The binder covers a patch where strands and loops meet on a ChrR-like cupin domain-containing protein from Pseudomonadota. The surface mixes nonpolar side chains with charged and polar ones, and the 94-residue minibinder meets it with a helix, strands and loops.

Target sequence: MSTNAQAQAAEQQSTYVDVEDQPWQQTRWPGIEIKMLMEDKATGMMTSLTRMAPGAQLPDHMHVGIEQSYVLEGSLVDHEGACTAGNFVWRKAGSRHTAHSPDGCLVLGFFQKPNKFFDQDA

Starting binder sequence: MSYPEIKGEEVWLGDEPNETVKLKVVRAGEDEEYVYLIVESEDGNKYVLITSKAFAQMAFNTEPGADIYVVNSKSSENYELFEVSDEDIEEIFR

This is the structural model for those sequences.
């Protein structure tokens, strides 16, 4: 076995996620459930699959880093527009909004940093 | 381990796989890396839930008296849940 092969194997750490096997986690927001598929605590980067029931709303929040979203089912709507199934939307760092889903949705989200939510009082 | 040693056993609550179990928040704290929730089941048993700040922010209302929901699944790696004694609680919140 060559030194390159051993070094390469030691450096390769793929994580395969069986998303179907992972249970849905209720969030503190009514009608919204998540599966956190990846979290890198060192950078704050995370990937989640989010399911919103019809009429569910994500409260006021700021995108600390860039957020990218691919809508798998339904639509994700805010004051600027709607992203429907098969489509993609991304948010600039520093932007702030609420979002909702009139008919429900399933969204795969990629976050450079966790969002900052303003709905919970200290 | 990067958080305080917990003397109690790690647990998965509920009778069925993937069962959602309601717990009440008794106390919340955090350090630089983790959130700690002292929670109580309906039968009065206490546990500590340890998770990342990012996950806690989305999943849990951390105010004392709030209800939170955990899932009986070893395939979820987003938090750990342990039986906890009064001594463990004192150490965590020291």

The structures and binding changes described here are a computational model's predictions, not experimental observations. Each design is made from, and compared with, the best so far, called the incumbent. Mutations are always in the binder, and the residues they contact belong to the target.

## Design 1

Four mutations come together: serine 52 to alanine, phenylalanine 55 to valine, tyrosine 69 to methionine and serine 73 to aspartate. Ser52 hydrogen-bonds to Glu39, Phe55 rests against Gln25, Ile34 and Met36, Tyr69 contacts Gln25 and Gln26, and Ser73 touches Pro23.

Predicted affinity decreases sharply, and the binder has no reliable placement. Removing both a hydroxyl and a broad aromatic ring may undermine the interface.

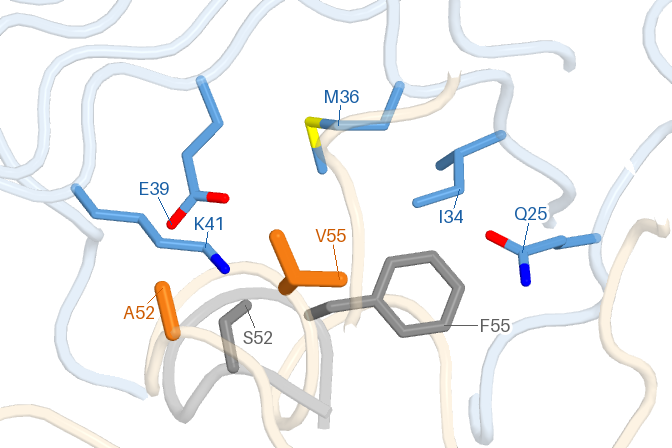
Phenylalanine 55 to valine and serine 52 to alanine near Met36 and Glu39, with old side chains gray, new ones orange and target residues blue. Only one of the repeated predictions is pictured each time, with dashes for its possible hydrogen bonds; the description keeps to bonds found in a majority of the models.

## Design 2

This design changes glutamate 33 to tryptophan and tyrosine 34 to phenylalanine, both against Lys41, along with valine 71 to threonine and serine 73 to asparagine, both against Pro23.

Predicted affinity is essentially unchanged, so the incumbent stays. The packing persists and Trp33 also reaches Ala42. Asn73 gains a hydrogen bond to the Asp21 backbone while binder Ser75 loses one, perhaps an even trade.

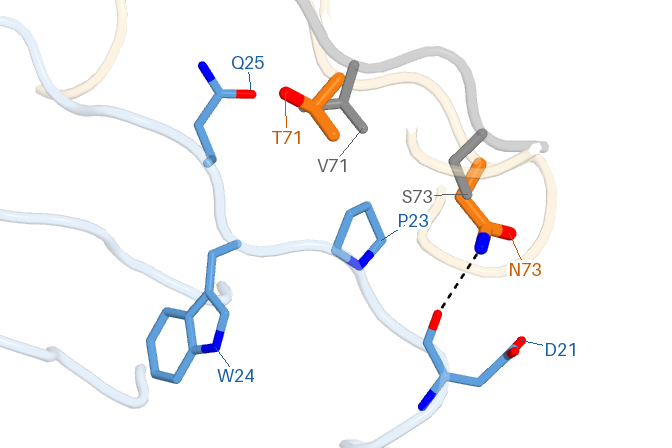
Valine 71 to threonine and serine 73 to asparagine, beside Asp21 and Pro23.

## Design 3

The mutations are alanine 59 to lysine, where the helix touches Gln25, and glutamate 63 to tyrosine, at a loop position without steady contact.

Predicted affinity holds level, and neither is kept. Lys59 adds a hydrogen bond to the Gln26 backbone, and Tyr63 only grazes Gln120. Binder Tyr69 loses its backbone bond to Gln25, which may cancel the gain.

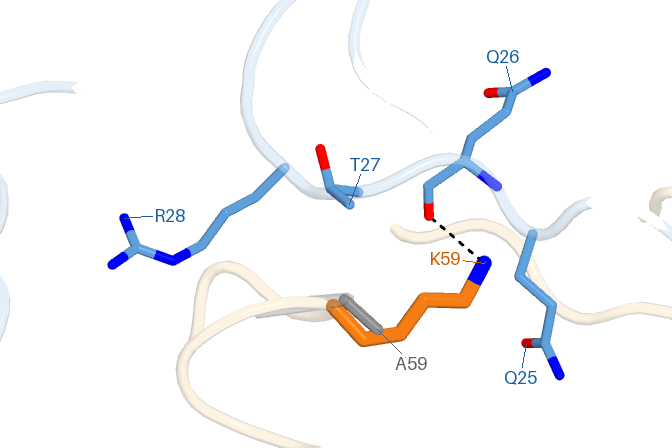
Alanine 59 to lysine, with Gln25 through Arg28.

## Design 4

Here alanine 59 to valine, again against Gln25, accompanies alanine 66 to glycine, which involves no steady contact.

Predicted affinity increases, making this the incumbent. Val59 still touches Gln25 and takes over from binder Met58 a backbone-to-backbone hydrogen bond with Arg28. Met58 shifts from Trp29 and Ile34 toward Phe111, Asn115 and Phe117. The compact branched valine may seat the helix better, although an indirect contribution from Gly66 cannot be excluded.

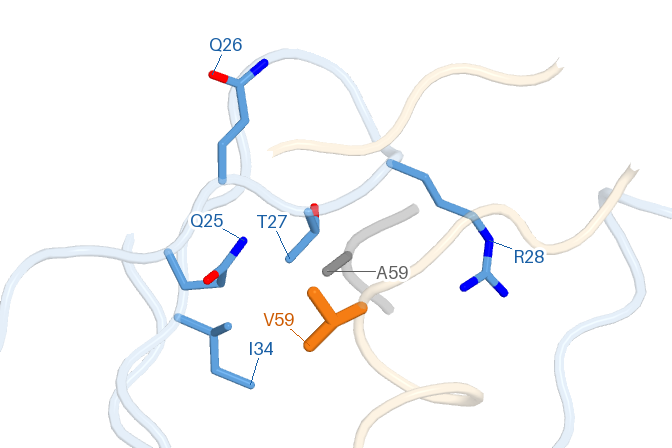
Alanine 59 to valine, with Gln25, Arg28 and Ile34.

## Design 5

The mutations are phenylalanine 60 to leucine, threonine 62 to asparagine, glutamate 63 to arginine and tyrosine 69 to histidine. The backbones of Phe60, Thr62 and Tyr69 hydrogen-bond to Arg28, Gln120 and Gln25 respectively, while Glu63 brushes Gln120.

Predicted affinity decreases. His69 preserves the tyrosine's contacts and Asn62 bonds to Gln120, but Leu60 loses the Arg28 bond and binder Met58 leaves Phe111 and Phe117. The ring at position 60 may help hold its loop in shape.

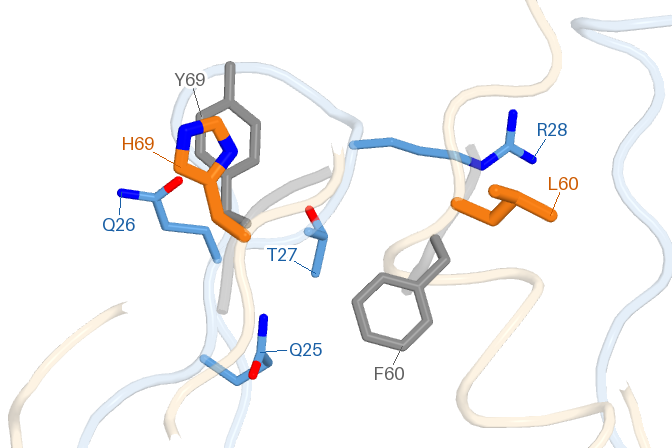
Tyrosine 69 to histidine and phenylalanine 60 to leucine, with Gln25 through Arg28.

## Design 6

This design combines asparagine 18 to leucine, alanine 54 to serine, alanine 56 to leucine and methionine 58 to alanine. Asn18 touches Pro23, Ala54 meets Met46 and Pro114, Ala56 grazes Arg28, and Met58 lies among Met46, Phe111 and Phe117.

A large decrease in predicted affinity follows, with no dependable binding geometry. Shortening Met58 plausibly leaves a nonpolar space unfilled, though the other mutations may contribute.

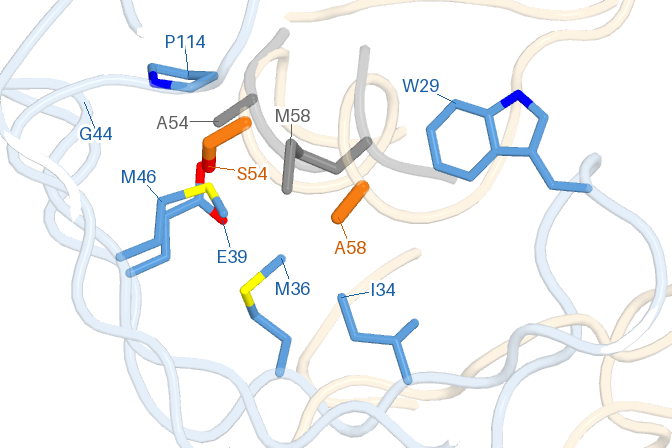
Methionine 58 to alanine and alanine 54 to serine, overlaid on the earlier design's pose near Met46 and Pro114.

## Design 7

Phenylalanine 55 to glutamate replaces the ring against Gln25 and Met36, while alanine 56 to methionine lengthens a residue that skims Arg28.

Predicted affinity decreases steeply, and the arrangement of the complex becomes uncertain. A carboxylate is costly to bury against methionine, and the bulk added at position 56 could also interfere.

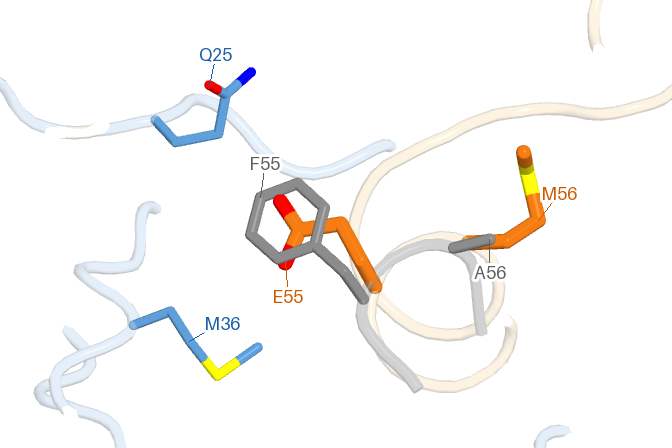
Phenylalanine 55 to glutamate and alanine 56 to methionine, near Gln25 and Met36.

## Design 8

The mutations are phenylalanine 55 to threonine, phenylalanine 60 to tyrosine, glutamate 63 to glutamine and valine 70 to alanine. Phe55 covers Gln25 and Met36, Phe60 bonds to Arg28, Glu63 brushes Gln120, and Val70 has no steady partner.

The decrease in predicted affinity is large. Thr55 scarcely reaches Met36, Tyr60 loses the Arg28 bond, and binder Met58 withdraws from Phe111 and Phe117. A new bond from Gln63 to the Gln120 backbone apparently cannot compensate.

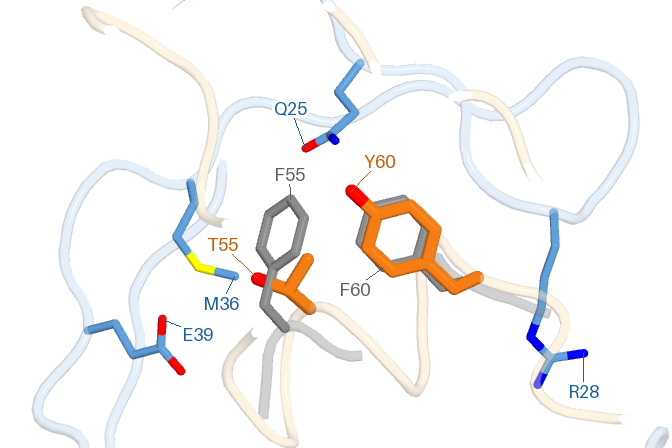
Phenylalanine 55 to threonine and phenylalanine 60 to tyrosine, with Gln25, Arg28 and Met36.

## Design 9

This design makes glutamate 5 to proline, glutamine 57 to tyrosine, methionine 58 to glutamine and serine 73 to aspartate. Glu5 has no steady contact, the Gln57 backbone bonds to Arg28, Met58 lies against Met46, Phe111 and Phe117, and Ser73 touches Pro23.

Predicted affinity barely moves, and the incumbent remains. Tyr57 and Asp73 preserve their predecessors' contacts. Gln58 loses the aromatic partners but keeps Met46 and hydrogen-bonds to the Asn115 backbone. Being flexible and similar in length, glutamine may be a workable substitute for methionine.

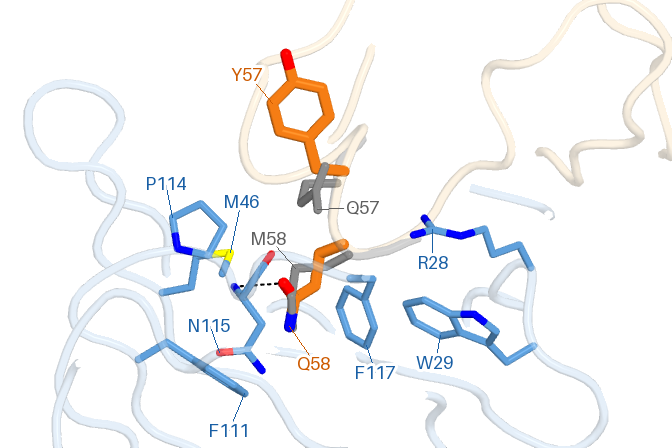
Methionine 58 to glutamine and glutamine 57 to tyrosine, with Arg28, Met46 and Asn115.

## Design 10

Alanine 54 to histidine enlarges a residue against Met46 and Pro114. Tyrosine 69 to tryptophan enlarges one contacting Gln25 and Gln26.

Predicted affinity decreases, and the binder shifts. His54 adds Phe111 and a hydrogen bond to the Gly44 backbone, but binder Met58 loses Phe111 and Phe117, and Trp69 makes no steady contact. The histidine may gain its contacts by displacing the helix.

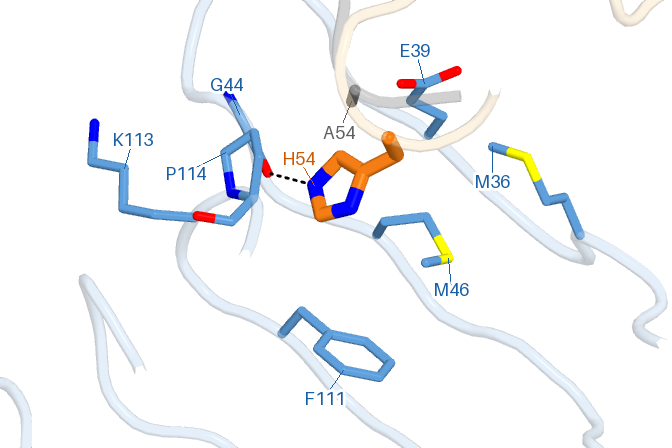
Alanine 54 to histidine, with Gly44, Met46, Phe111 and Pro114.

## Design 11

The mutations are glutamine 57 to glutamate, glutamate 63 to isoleucine, serine 73 to valine and serine 75 to lysine. The Gln57 backbone bonds to Arg28, Glu63 brushes Gln120, Ser73 touches Pro23, and Ser75 hydrogen-bonds to Asp21.

Predicted affinity increases, and all four pass into the new incumbent. Glu57 retains the Arg28 bond, packs against Lys116 and hydrogen-bonds to the Phe117 backbone. Ile63 settles against Gln120 and Val73 against Pro23, while Lys75 loses steady contact. A negative charge near lysine and extra nonpolar packing could both help, but their shares cannot be separated.

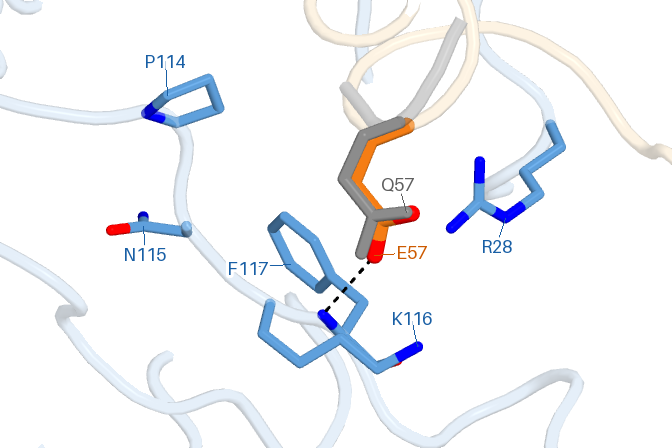
Glutamine 57 to glutamate, with Arg28, Lys116 and Phe117.

## Design 12

This design combines serine 52 to histidine, alanine 54 to valine, glutamate 57 to leucine and methionine 58 to tryptophan. Ser52 bonds to Glu39, Ala54 touches Pro114, Glu57 contacts Arg28, Lys116 and Phe117, and Met58 meets Met46, Phe111 and Phe117.

Predicted affinity decreases greatly, and no trustworthy complex emerges. The added bulk probably crowds the helix, and a leucine side chain cannot form hydrogen bonds.

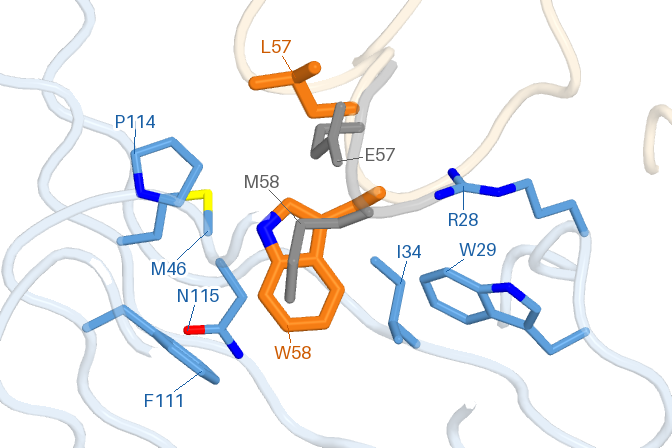
Methionine 58 to tryptophan and glutamate 57 to leucine, with Arg28, Met46 and Phe111.

## Design 13

The mutations are phenylalanine 55 to isoleucine, methionine 58 to phenylalanine, phenylalanine 60 to histidine and valine 70 to leucine. Phe55 covers Gln25 and Met36, Met58 meets Met46, Phe111 and Phe117, Phe60 bonds to Arg28, and Val70 grazes Gln25.

The result is a large decrease in predicted affinity, with the binder's position unresolved. Positions 55 and 58 remain hydrophobic, which suggests that shape matters too, though His60 or Leu70 could be responsible.

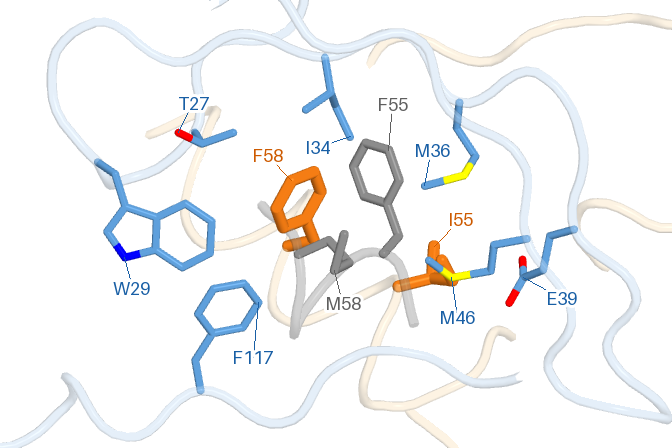
Methionine 58 to phenylalanine and phenylalanine 55 to isoleucine, near Met36, Met46 and Phe117.

## Design 14

Here the changes are glutamate 57 to methionine, valine 59 to isoleucine, tyrosine 69 to leucine and valine 70 to isoleucine. Glu57 contacts Arg28, Lys116 and Phe117, Val59 bonds to the Arg28 backbone, Tyr69 contacts Gln25 and Gln26, and Val70 skims Gln25.

Predicted affinity decreases markedly. Ile59 gains Thr27 and Ile34 but loses its backbone bond, Met57 gives up Lys116 and the Phe117 bond, and Leu69 loses Gln26. Extra packing seems a poor exchange for these hydrogen bonds.

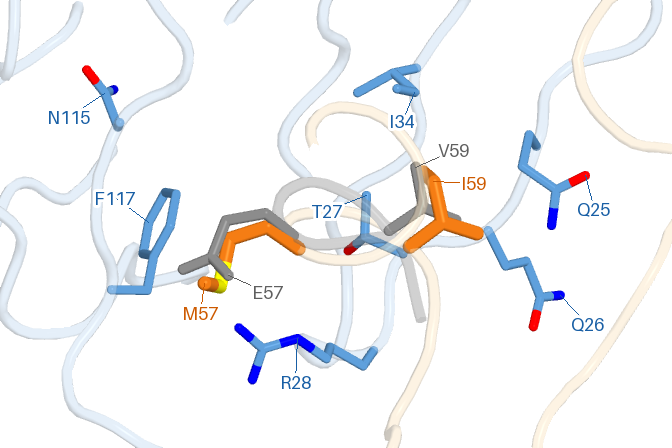
Valine 59 to isoleucine and glutamate 57 to methionine, with Thr27, Arg28 and Phe117.

## Design 15

Serine 52 to aspartate replaces the partner of Glu39, and valine 59 to leucine alters the residue that touches Gln25 and bonds to Arg28.

Predicted affinity decreases. Asp52 forms a salt bridge with Lys41 but sits close to the like charge of Glu39. Leu59, like isoleucine, reaches Thr27 and Ile34 while losing the Arg28 bond. Repulsion and crowding are both plausible causes.

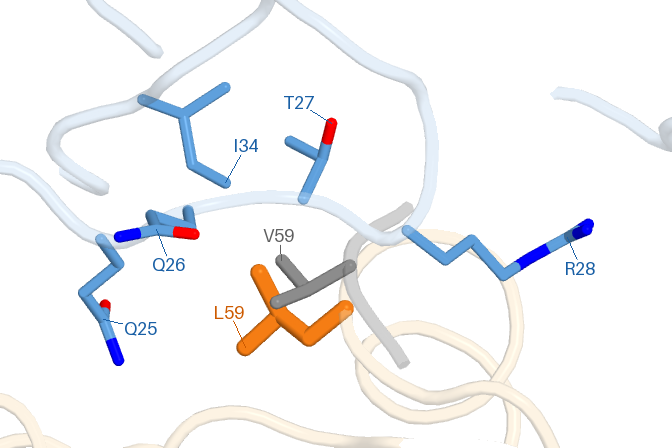
Valine 59 to leucine, with Gln25, Thr27, Arg28 and Ile34.

## Design 16

Glutamate 57 to glutamine changes the residue contacting Arg28, Lys116 and Phe117. Methionine 58 to phenylalanine changes its neighbor against Met46, Phe111 and Phe117.

Predicted affinity decreases substantially. Gln57 retains only the Arg28 bond, whereas Phe58 keeps the methionine's partners and adds Ile34. Earlier incumbents accommodate glutamine, so the rigid ring may also carry a cost that its contacts do not reveal.

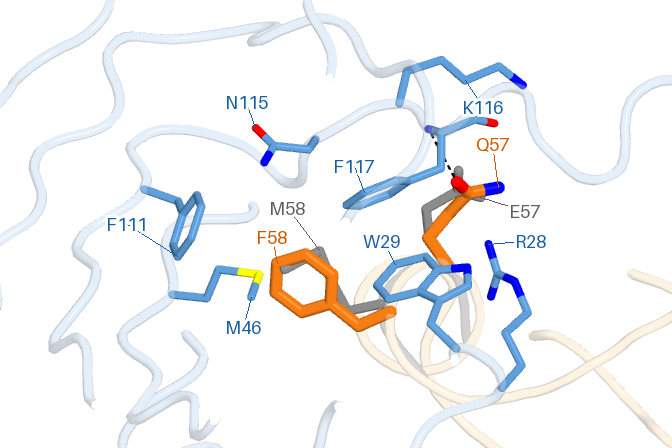
Methionine 58 to phenylalanine and glutamate 57 to glutamine, with Met46, Phe111, Lys116 and Phe117.

## Design 17

Phenylalanine 60 to leucine, where the backbone bonds to Arg28, is paired with valine 71 to leucine, against Pro23.

There is a large decrease in predicted affinity. Leu71 adds Gln25, but binder residues 56 and 60 lose their Arg28 bonds, and binder Met58 leaves Phe111 and Phe117. The resemblance to design 5 suggests that Phe60 supports the surrounding interface.

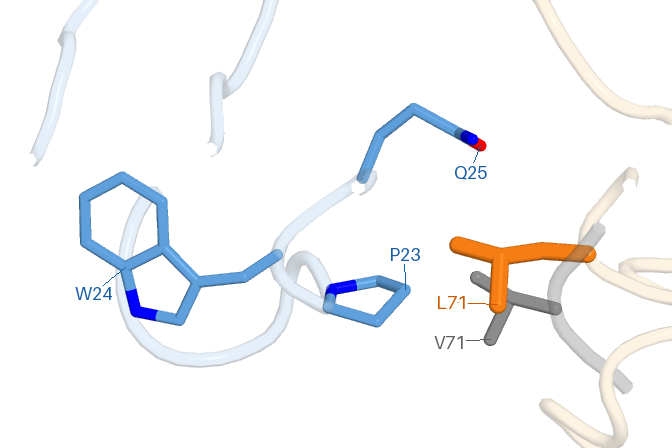
Valine 71 to leucine, with Pro23, Trp24 and Gln25.

## What the target wants

Design 11 is the best overall, with a confidently modelled interface and much higher predicted affinity than the start. It carries Glu57, Val59, Ile63, Gly66, Val73 and Lys75.

Final binder sequence: MSYPEIKGEEVWLGDEPNETVKLKVVRAGEDEEYVYLIVESEDGNKYVLITSKAFAEMVFNTIPGGDIYVVNVKKSENYELFEVSDEDIEEIFR

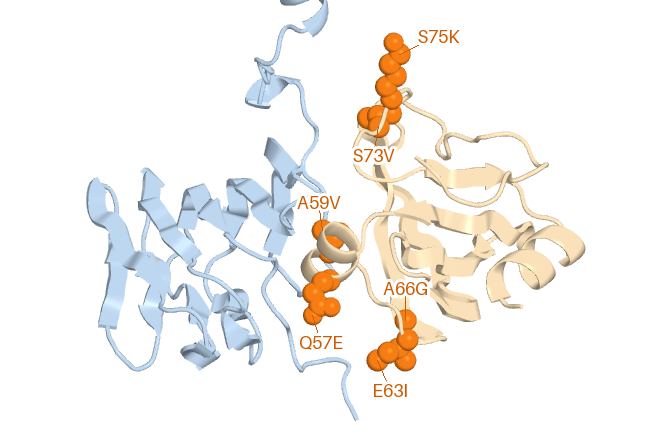
The final complex, with the target pale blue, the binder pale orange and side chains that differ from the start as orange spheres.

The predictions favor a binder whose backbone at positions 56, 57, 59 and 60 hydrogen-bonds to target Arg28. Around this core they favor small residues at 54 and 56, phenylalanine at 55 against target Met36, glutamate at 57 beside target Lys116, compact valine at 59 and phenylalanine at 60. Position 58 suits a long, flexible side chain, with methionine reaching target Met46, Phe111 and Phe117, and glutamine tolerated.

Farther out, they favor binder Ser52 facing Glu39, Tyr69 along Gln25 and Gln26, and Ile63 against Gln120, while the positions over target Pro23 accept some variety.

Because the mutations come in groups, the cautions are inferences. The predictions disfavor removing the ring at 55, replacing Phe60, placing alanine or an aromatic residue at 58, enlarging Val59 or putting a negative charge beside target Glu39. Added contacts tend not to pay when they disturb the Arg28 hydrogen bonds or the seating of the helix.